Designing a minibinder against human mRNA turnover protein 4 homolog

The target is human mRNA turnover protein 4 homolog.

Target sequence: MPKSKRDKKVSLTKTAKKGLELKQNLIEELRKCVDTYKYLFIFSVANMRNSKLKDIRNAWKHSRMFFGKNKVMMVALGRSPSDEYKDNLHQVSKRLRGEVGLLFTNRTKEEVNEWFTKYTEMDYARAGNKAAFTVSLDPGPLEQFPHSMEPQLRQLGLPTALKRGVVTLLSDYEVCKEGDVLTPEQARVLKLFGYEMAEFKVTIKYMWDSQSGRFQQMGDDLPESASESTEESDSEDDD

Starting binder sequence: GEEEEERLREMLREILLPMILMLDDEDDPYIDWVFENMDEMSIRELIEAIEELAEMLEEMARRRQ

In silico complex, binder last:
């Protein structure tokens, strides 16, 4: 065997084994949480911000939150009735798509839902977000900016100039219209002028009960879960 | 027999799953497809998937060096 090929093979094996060990540790930690906590919730995140998620983790120190690495989470819980770690966990795995995470807690369904319904945080929109409202700027001095920022404001597309050393907006300028997909320049201008229009929100979607193995959609105990039972589902139940 | 074939499929899936997890950080729809379909694969398909993922792991190692 060529010496260089063996050296590369050893390096690959070592790197791959370390990465796998981290994911196996996460699997063990997830299963430990399944064994430890009464409830498992699936949540989704709108306008994800790592700092906001960290703040939630600090507020929920007696619980565990996992976000991202959906395949690892699916492996930990099991993907089918035959390989699931506990009853109905394969139903949780089927919902692990997109920007979702797991919350393990002993707090009740009502406490969890109430807390996360009230918890929202506004933040600045990013490029690719839809504008939540129209923003237009009136002409006049922009005293919040030092004169050294005038070139940057022009680069972003604002019709500015220095008048007696003061950054001045020369004409009406529409930054965005409600519903627009924001460009990087528009998002930057909105941030510079302090317009927050991205709502960070965590929505609790599903629940699993470790005692009973019951899996349910949040709100399924309400008329909305019976929405399939409006006409056709109710008639099947009458059968 | 059928019991031995199912045992072999389970062994092959146990080999394949760590490879999928090692490649999970790659943005490759083939990995997603293998993960979603591995329980329905024949022995031959599982072997082919293992061979393909082994090549992908070797390629990943070359790029990171």
């Amino acid at each position: 065997m060529p010496k260089s090929k063996r050296d590369k093979k050893v390096s690959l094996t070592k790197t791959a084994k370390k990465g796998l060990e981290l994911k196996q540790n996460l699997i063990e930690e997830l299963r430990k949480c399944v064994d430890t906590y009464k409830y498992l919730f699936i949540f989704s995140v709108a306008n994800m911000r790592n700092s906001k998620l960290k703040d939630i983790r600090n507020a929920w120190k007696h619980s565990r939150m996992f976000f991202g690495k959906n395949k690892v989470m699916m492996v930990a819980l099991g993907r089918s009735p035959s390989d699931e770690y506990k009853d109905n966990l394969h139903q949780v795995s089927k919902r692990l798509r997109g920007e979702v995470g797991l919350l393990f807690t002993n707090r009740t369904k009502e406490e969890v839902n109430e807390w996360f319904t009230k918890y929202t945080e506004m933040d600045y929109a990013r490029a690719g977000n839809k504008a939540a409202f129209t923003v237009s700027l009136d002409p006049g001095p922009l005293e919040q900016f030092p004169h050294s920022m005038e070139p940057q404001l022009r680069q972003l597309g604002l019709p500015t100039a220095l008048k007696r050393g003061v950054v001045t907006l020369l004409s009406d300028y529409e930054v965005c219209k409600e519903g627009d997909v924001l460009t990087p320049e528009q998002a930057r201008v909105l941030k510079l002028f302090g317009y927050e229009m991205a709502e960070f929100k965590v929505t609790i979607k599903y629940m699993w009960d470790s005692q009973s193995g019951r899996f349910q959609q949040m709100g399924d105990d309400l008329p909305e879960s019976a929405s399939e039972s409006t006409e056709e589902s109710d008639s099947e139940d009458d059968d | 027999g059928e019991e031995e074939e199912e045992r072999l499929r389970e062994m092959l899936r146990e080999i394949l799953l760590p490879m999928i997890l090692m490649l999970d950080d790659e943005d490759d729809p083939y990995i997603d497809w293998v993960f979603e379909n591995m329980d329905e694969m024949s022995i031959r398909e599982l072997i082919e998937a293992i061979e393909e993922l082994a090549e992908m792991l070797e390629e990943m190692a070359r790029r990171r060096q």

Every structure and outcome here is a computed prediction, and none comes from a measurement.

Q: Binder Leu21 rests against target Leu20 and forms a backbone hydrogen bond with target Lys23, which also pairs with binder Asp25. Binder Phe35 lies against target Lys71, Met74, Val75 and Arg79, and binder Met38 touches that arginine too. What follows from Leu21Ile, Asp25Glu, Phe35Val and Met38Ile?

A: The variant is expected to be a far weaker binder than the starting design, and it has no reliable placement on the target. Losing the broad aromatic ring may matter, as may adding branched side chains to helices, but the effects cannot be separated.

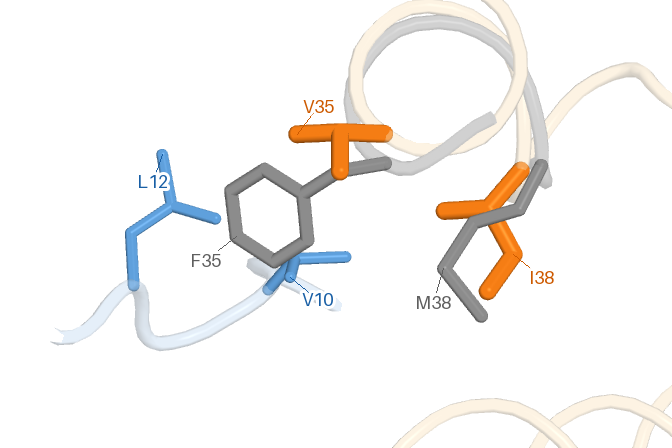
Phe35Val and Met38Ile, with the old binder overlaid on the new pose, old side chains in gray, new ones in orange, and target Val10 and Leu12 in blue. Throughout, dashed lines are the polar contacts of just the one model drawn; the text follows the consensus of the predictions, so the two can differ.

Q: Binder Pro18, in the first helix, grazes target Leu20, while binder Phe35, in the second, covers the patch around target Met74. How do Pro18Val and Phe35Trp fare?

A: They underperform the starting design in silico, leaving the binding mode uncertain. Tryptophan is still aromatic, but its larger ring system may fit this patch poorly.

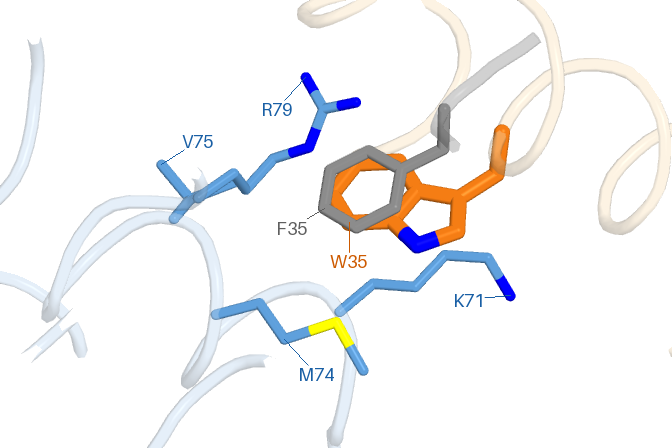
Phe35Trp with target Lys71, Met74, Val75 and Arg79.

Q: Binder Pro18 and Leu21 both lie by target Leu20, the leucine more snugly. What do Pro18Phe and Leu21Gln do?

A: The pair is predicted to impair binding greatly, and no dependable pose emerges. A polar amide probably replaces leucine's hydrophobic contact poorly, though the bulky phenylalanine could contribute.

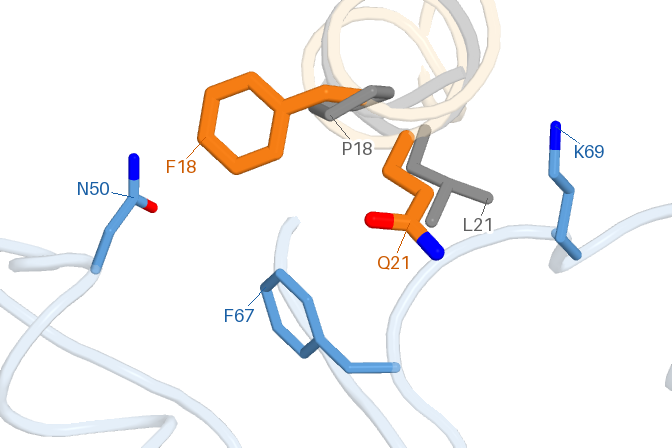
Leu21Gln and Pro18Phe in overlay, with target Asn50, Phe67 and Lys69.

Q: Binder Glu14, Ile43 and Glu52 make no lasting target contact, and binder Pro18 only brushes target Leu20. What comes of Glu14Lys, Pro18Met, Ile43Thr and Glu52Arg?

A: Predicted binding is essentially unchanged, so the starting design stays. The methionine skims target Leu20 and Gln24, and binder Ile20, Leu21 and Asp24 gain contact with target Lys71, Val75 and Lys23, respectively. However, binder Leu21 loses its hydrogen bond and Asp24 its salt bridge to target Lys71. Gains and losses plausibly cancel.

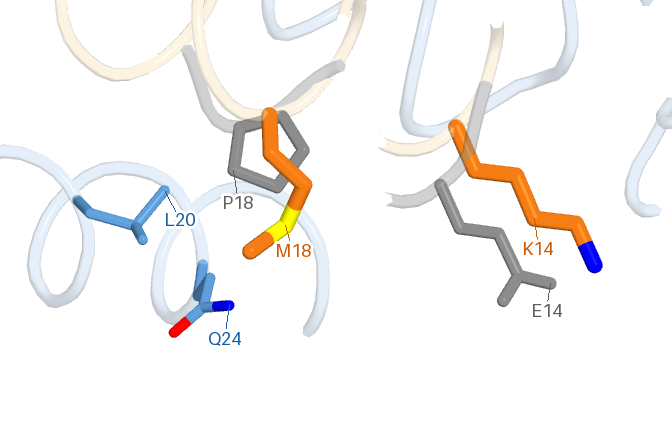
Pro18Met and Glu14Lys with target Leu20 and Gln24.

Q: In the binder's second helix, Ile31 lightly touches target Lys71 and Asp39 forms a salt bridge with target Arg79. What is the effect of Ile31Gln and Asp39Glu?

A: A weaker binder is expected, with no trustworthy pose. Glutamate keeps the charge, but its extra length may misalign the salt bridge. Glutamine could also disturb hydrophobic packing within the binder.

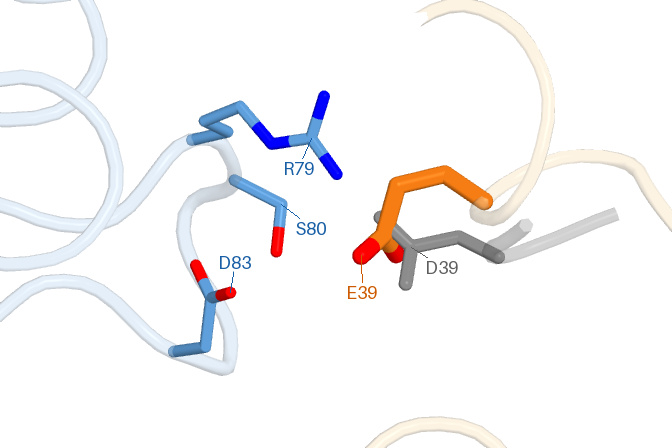
Asp39Glu with target Arg79, Ser80 and Asp83.

Q: Binder Leu21 engages target Leu20 and Lys23, whereas the binder's terminal Gln65 just reaches target Leu12. How do Leu21Met and Gln65Asn compare with the best design so far?

A: This variant underperforms in silico, and its contacts are uncertain. Since the terminal residue is peripheral, Leu21Met is the likelier cause, which would mean that shape matters here as well as hydrophobicity.

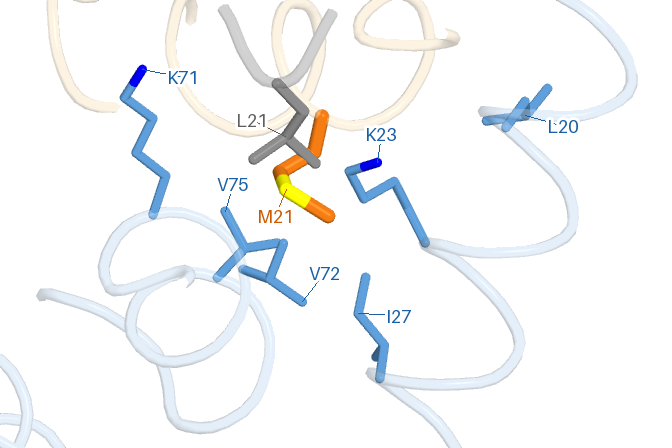
Leu21Met with target Leu20, Lys23, Ile27, Lys71, Val72 and Val75.

Q: Binder Ile20 grazes target Lys71, binder Asp25 pairs with target Lys23, binder Phe35 covers the target's Met74 patch, and binder Leu57 has no stable target partner. What happens with Ile20Gln, Asp25Trp, Phe35Val and Leu57Ile?

A: These mutations are predicted to impair binding severely, and the binder cannot be placed with confidence. Removing a charge pair and the aromatic ring together is a plausible explanation.

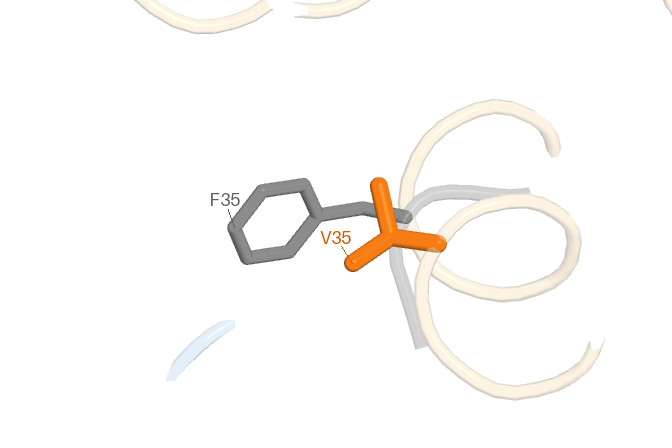
Phe35Val in overlay, with no target residue near enough to draw.

Q: Binder Ile20 sits at the edge of target Lys71, and binder Asp39 pairs with target Arg79. What results from Ile20Met and Asp39Glu?

A: The result is expected to be a weaker binder, without a well-defined pose. Both variants containing Asp39Glu fall behind, suggesting that the shorter acid suits target Arg79, although neither tests it alone.

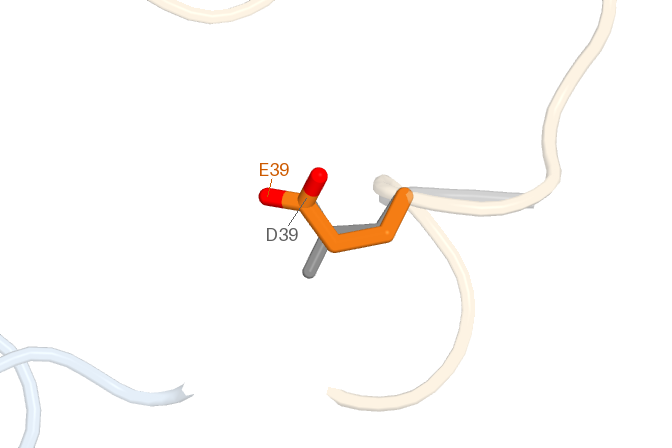
Asp39Glu in overlay, with no target residue within drawing range.

Q: Binder Leu8 has no persistent target contact, and binder Pro18 brushes target Leu20. How do Leu8Tyr and Pro18Val perform?

A: They roughly match the starting design in silico and are not kept. The valine still only brushes target Leu20. As the pose shifts, binder Asp24, Met60 and Arg62 meet target Lys23, Leu12 and Lys8, respectively, but the aspartate loses its salt bridge to target Lys71. Pro18Val seems tolerated, which points to Phe35Trp as the likelier problem in their earlier pairing.

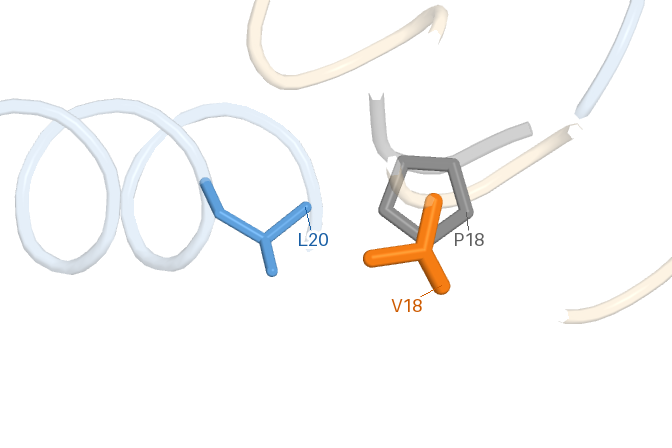
Pro18Val with target Leu20.

Q: Binder Leu17 leans on target Val75, and binder Leu21 on target Leu20. Binder Leu57 lacks a steady target contact, and binder Gln65 skims target Leu12. What do Leu17Glu, Leu21Tyr, Leu57Ala and Gln65Phe bring?

A: The variant underperforms by a wide margin in silico, with no credible placement. A charge facing target Val75 and a large ring facing target Leu20 may both disrupt hydrophobic packing.

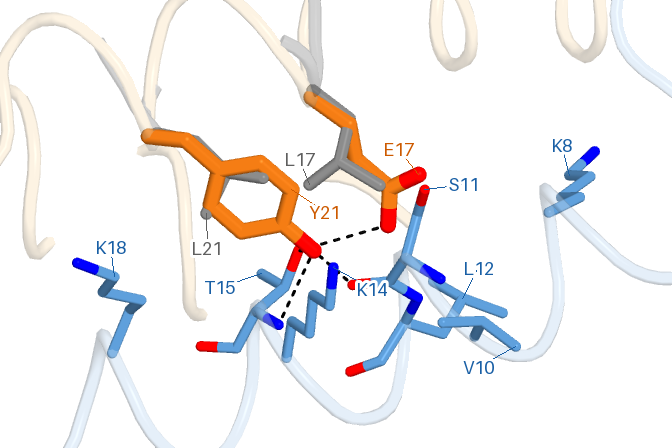
Leu21Tyr and Leu17Glu in overlay, with target residues including Lys8, Leu12 and Thr15.

Q: Neither Gly1 nor Glu14 of the binder consistently touches the target. What follows from Gly1Ser and Glu14Pro?

A: Predicted binding stays about level, and the starting design remains. The pose moves: binder Leu17 trades target Val75 for Arg79, binder Phe35 also leaves that valine, and binder Leu21 picks up target Lys71 and Val75. Proline often distorts helices, but here the contacts seem merely redistributed.

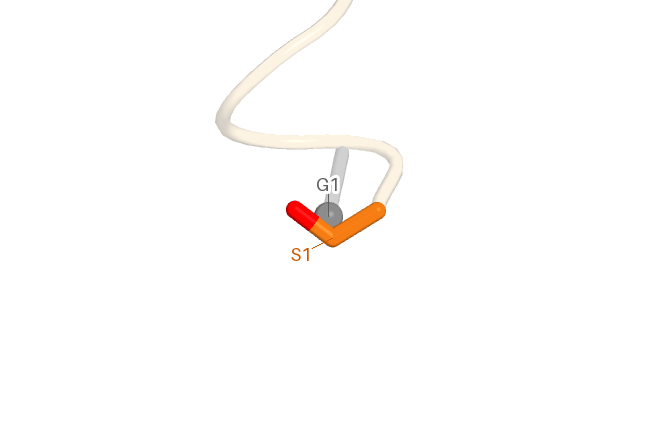
Gly1Ser in overlay, with no target residue close enough to show.

Q: Binder Leu21 contacts target Leu20 and Lys23, and binder Met38 lies along target Arg79. How do Leu21Glu and Met38Glu fare?

A: They are predicted to impair binding, and the pose becomes unreliable. Lysine and arginine have long hydrocarbon stems beneath their charged tips, so nonpolar neighbors may suit them better than acids at these spots.

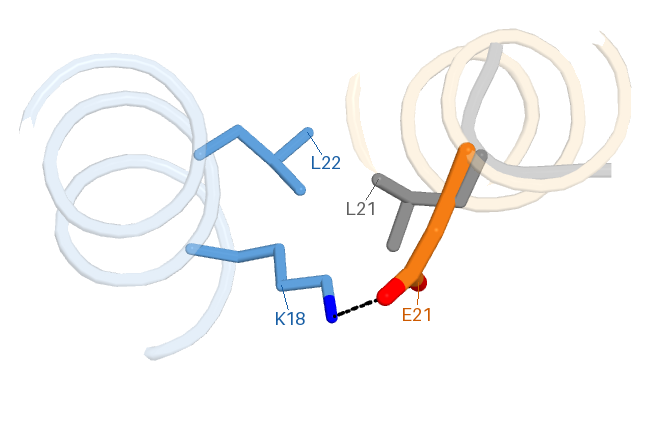
Leu21Glu in overlay, with target Lys18 and Leu22.

Q: Binder Met22 touches target Ala16 and Leu20. Binder Asp24 and Asp32 form salt bridges with target Lys71, which binder Phe35 also contacts. What comes of Met22Phe, Asp24Ile, Asp32Gln and Phe35Glu?

A: A much weaker binder is expected, and no convincing complex emerges. Target Lys71 loses its aspartate partners while a charge replaces the aromatic ring, probably undoing both electrostatic and hydrophobic complementarity.

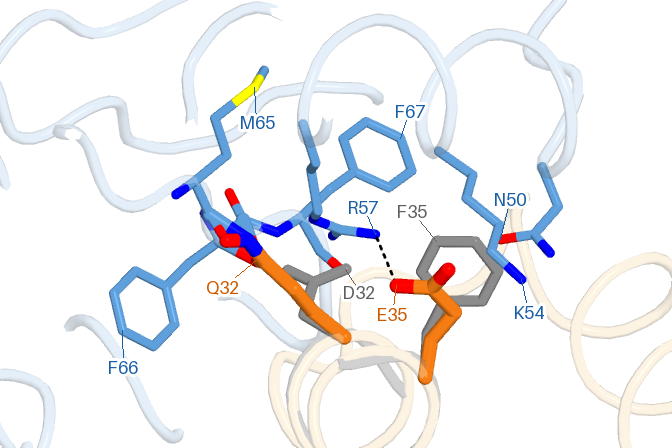
Phe35Glu and Asp32Gln in overlay, with target residues including Lys54, Arg57 and Phe67.

Q: Binder Leu17 rests on target Val75, while binder Glu40, in the second helix, has no regular target partner. What do Leu17Ile and Glu40Arg do?

A: Together they outperform the starting design in silico, and both are carried forward in the best design so far. Binder Ile17 keeps the contact with target Val75, and binder Arg40 forms a salt bridge with Asp238 in the target's acidic tail. Either a better hydrophobic fit or the charge reversal could be responsible.

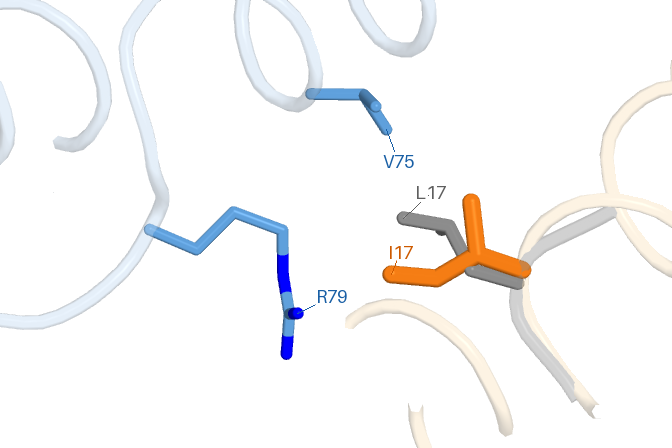
Leu17Ile in overlay, with target Val75 and Arg79.

Q: Binder Ile20 only grazes target Lys71, and binder Glu14, Ile43 and Glu52 make no sustained target contact. What is the effect of adding Glu14Lys, Ile20Val, Ile43Thr and Glu52Arg?

A: The set is predicted to improve binding over the best design so far, and all four are kept. The pose shifts, and binder Val20 settles against target Lys71, perhaps because a smaller side chain allows a closer approach. The other three mutations made no net difference alongside Pro18Met. That hints at Ile20Val, but the backgrounds differ, so it is not isolated.

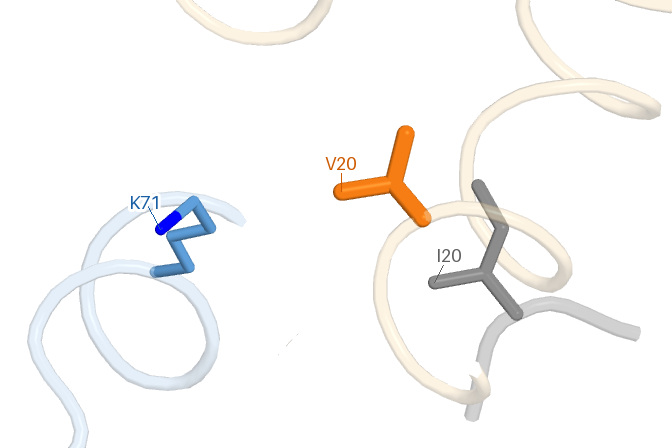
Ile20Val with target Lys71.

Q: Binder Pro18 now sits against target Leu20, and binder Ile31 lightly touches target Lys71. How do Pro18Glu and Ile31Val perform?

A: This variant is expected to be a stronger binder and becomes the best design so far. Each new residue contacts the target much as its predecessor does, so the contacts do not explain the gain. Glutamate may favor the helix or complement the lysine-rich target surface, but valine could contribute too.

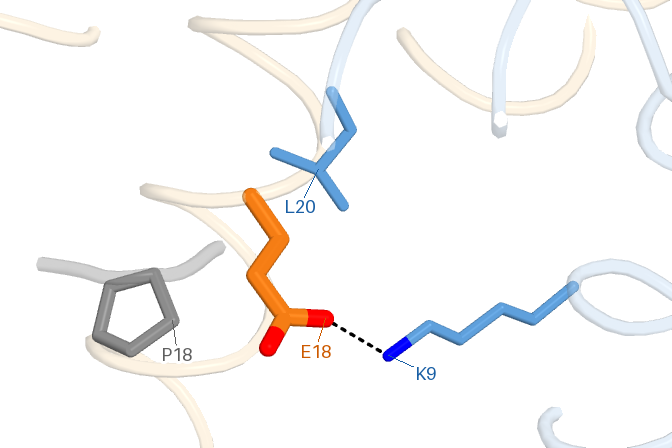
Pro18Glu with target Lys9 and Leu20.

Q: Binder Ile17 and Glu18 lie against target Val75 and Leu20, respectively. Binder Val31 skims target Lys71, and binder Trp33 has no lasting target contact. What happens with Ile17Leu, Glu18Met, Val31Ile and Trp33Glu?

A: The variant underperforms the best design so far in silico and is dropped. The mutated positions keep their contacts, but the pose shifts. Binder Asp24 gains a salt bridge to target Lys23, and binder Arg64 a hydrogen bond to target Ser11. Meanwhile, binder Val20 leaves target Lys71, and binder Leu21 leaves target Lys71 and Val72. The lost packing may outweigh the polar gains, though no single mutation can be blamed.

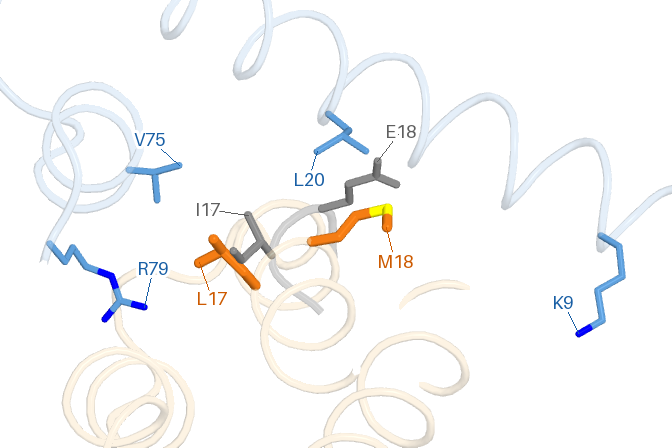
Ile17Leu and Glu18Met with target Lys9, Leu20, Val75 and Arg79.

The best design overall carries Glu14Lys, Leu17Ile, Pro18Glu, Ile20Val, Ile31Val, Glu40Arg, Ile43Thr and Glu52Arg. It is expected to be a far stronger binder than the starting design, and its interface is predicted with moderate confidence.

Final binder sequence: GEEEEERLREMLRKILIEMVLMLDDEDDPYVDWVFENMDRMSTRELIEAIERLAEMLEEMARRRQ

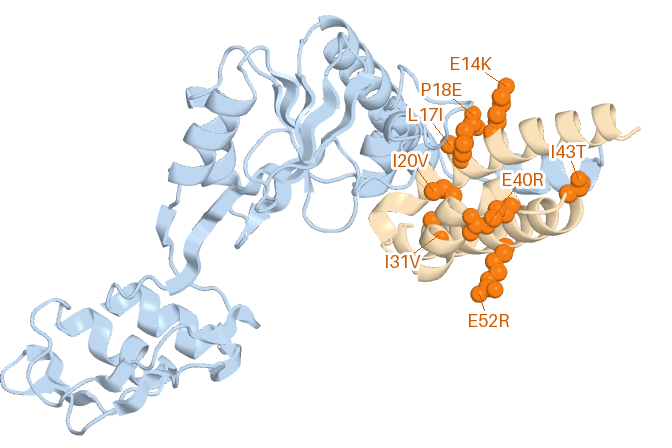
The whole final complex, with the target pale blue, the binder pale orange, and side chains that differ from the start as orange spheres.

Against this target, the predictions favor a hydrophobic center built on binder Leu21, facing target Leu20, Lys71 and Val72, and binder Phe35, facing target Lys71, Met74, Val75 and Arg79. Every variant replacing either underperforms in silico, though always with other mutations present. Nonpolar side chains extend this center: binder Ile17 meets target Val75, binder Val20 meets target Lys71, binder Met22 meets target Leu12, Ala16 and Leu20, and binder Met38 meets target Arg79. In the binder's third helix, Leu57, Met60 and Ala61 cover target Leu12, Ala16 and Thr13, respectively.

Around that center, the predictions favor acids facing the target's basic residues. Binder Asp24 and Asp32 pair with target Lys71, binder Asp25 with target Lys23 and Lys69, binder Glu36 with target Arg97, and binder Asp39 with target Arg79. Binder positions 14 and 18 appear more forgiving, with lysine and glutamate in the best design. The predictions argue against reshaping binder Leu21 or Phe35, putting charges at binder positions 17, 21, 35 or 38, and removing or lengthening the interface aspartates.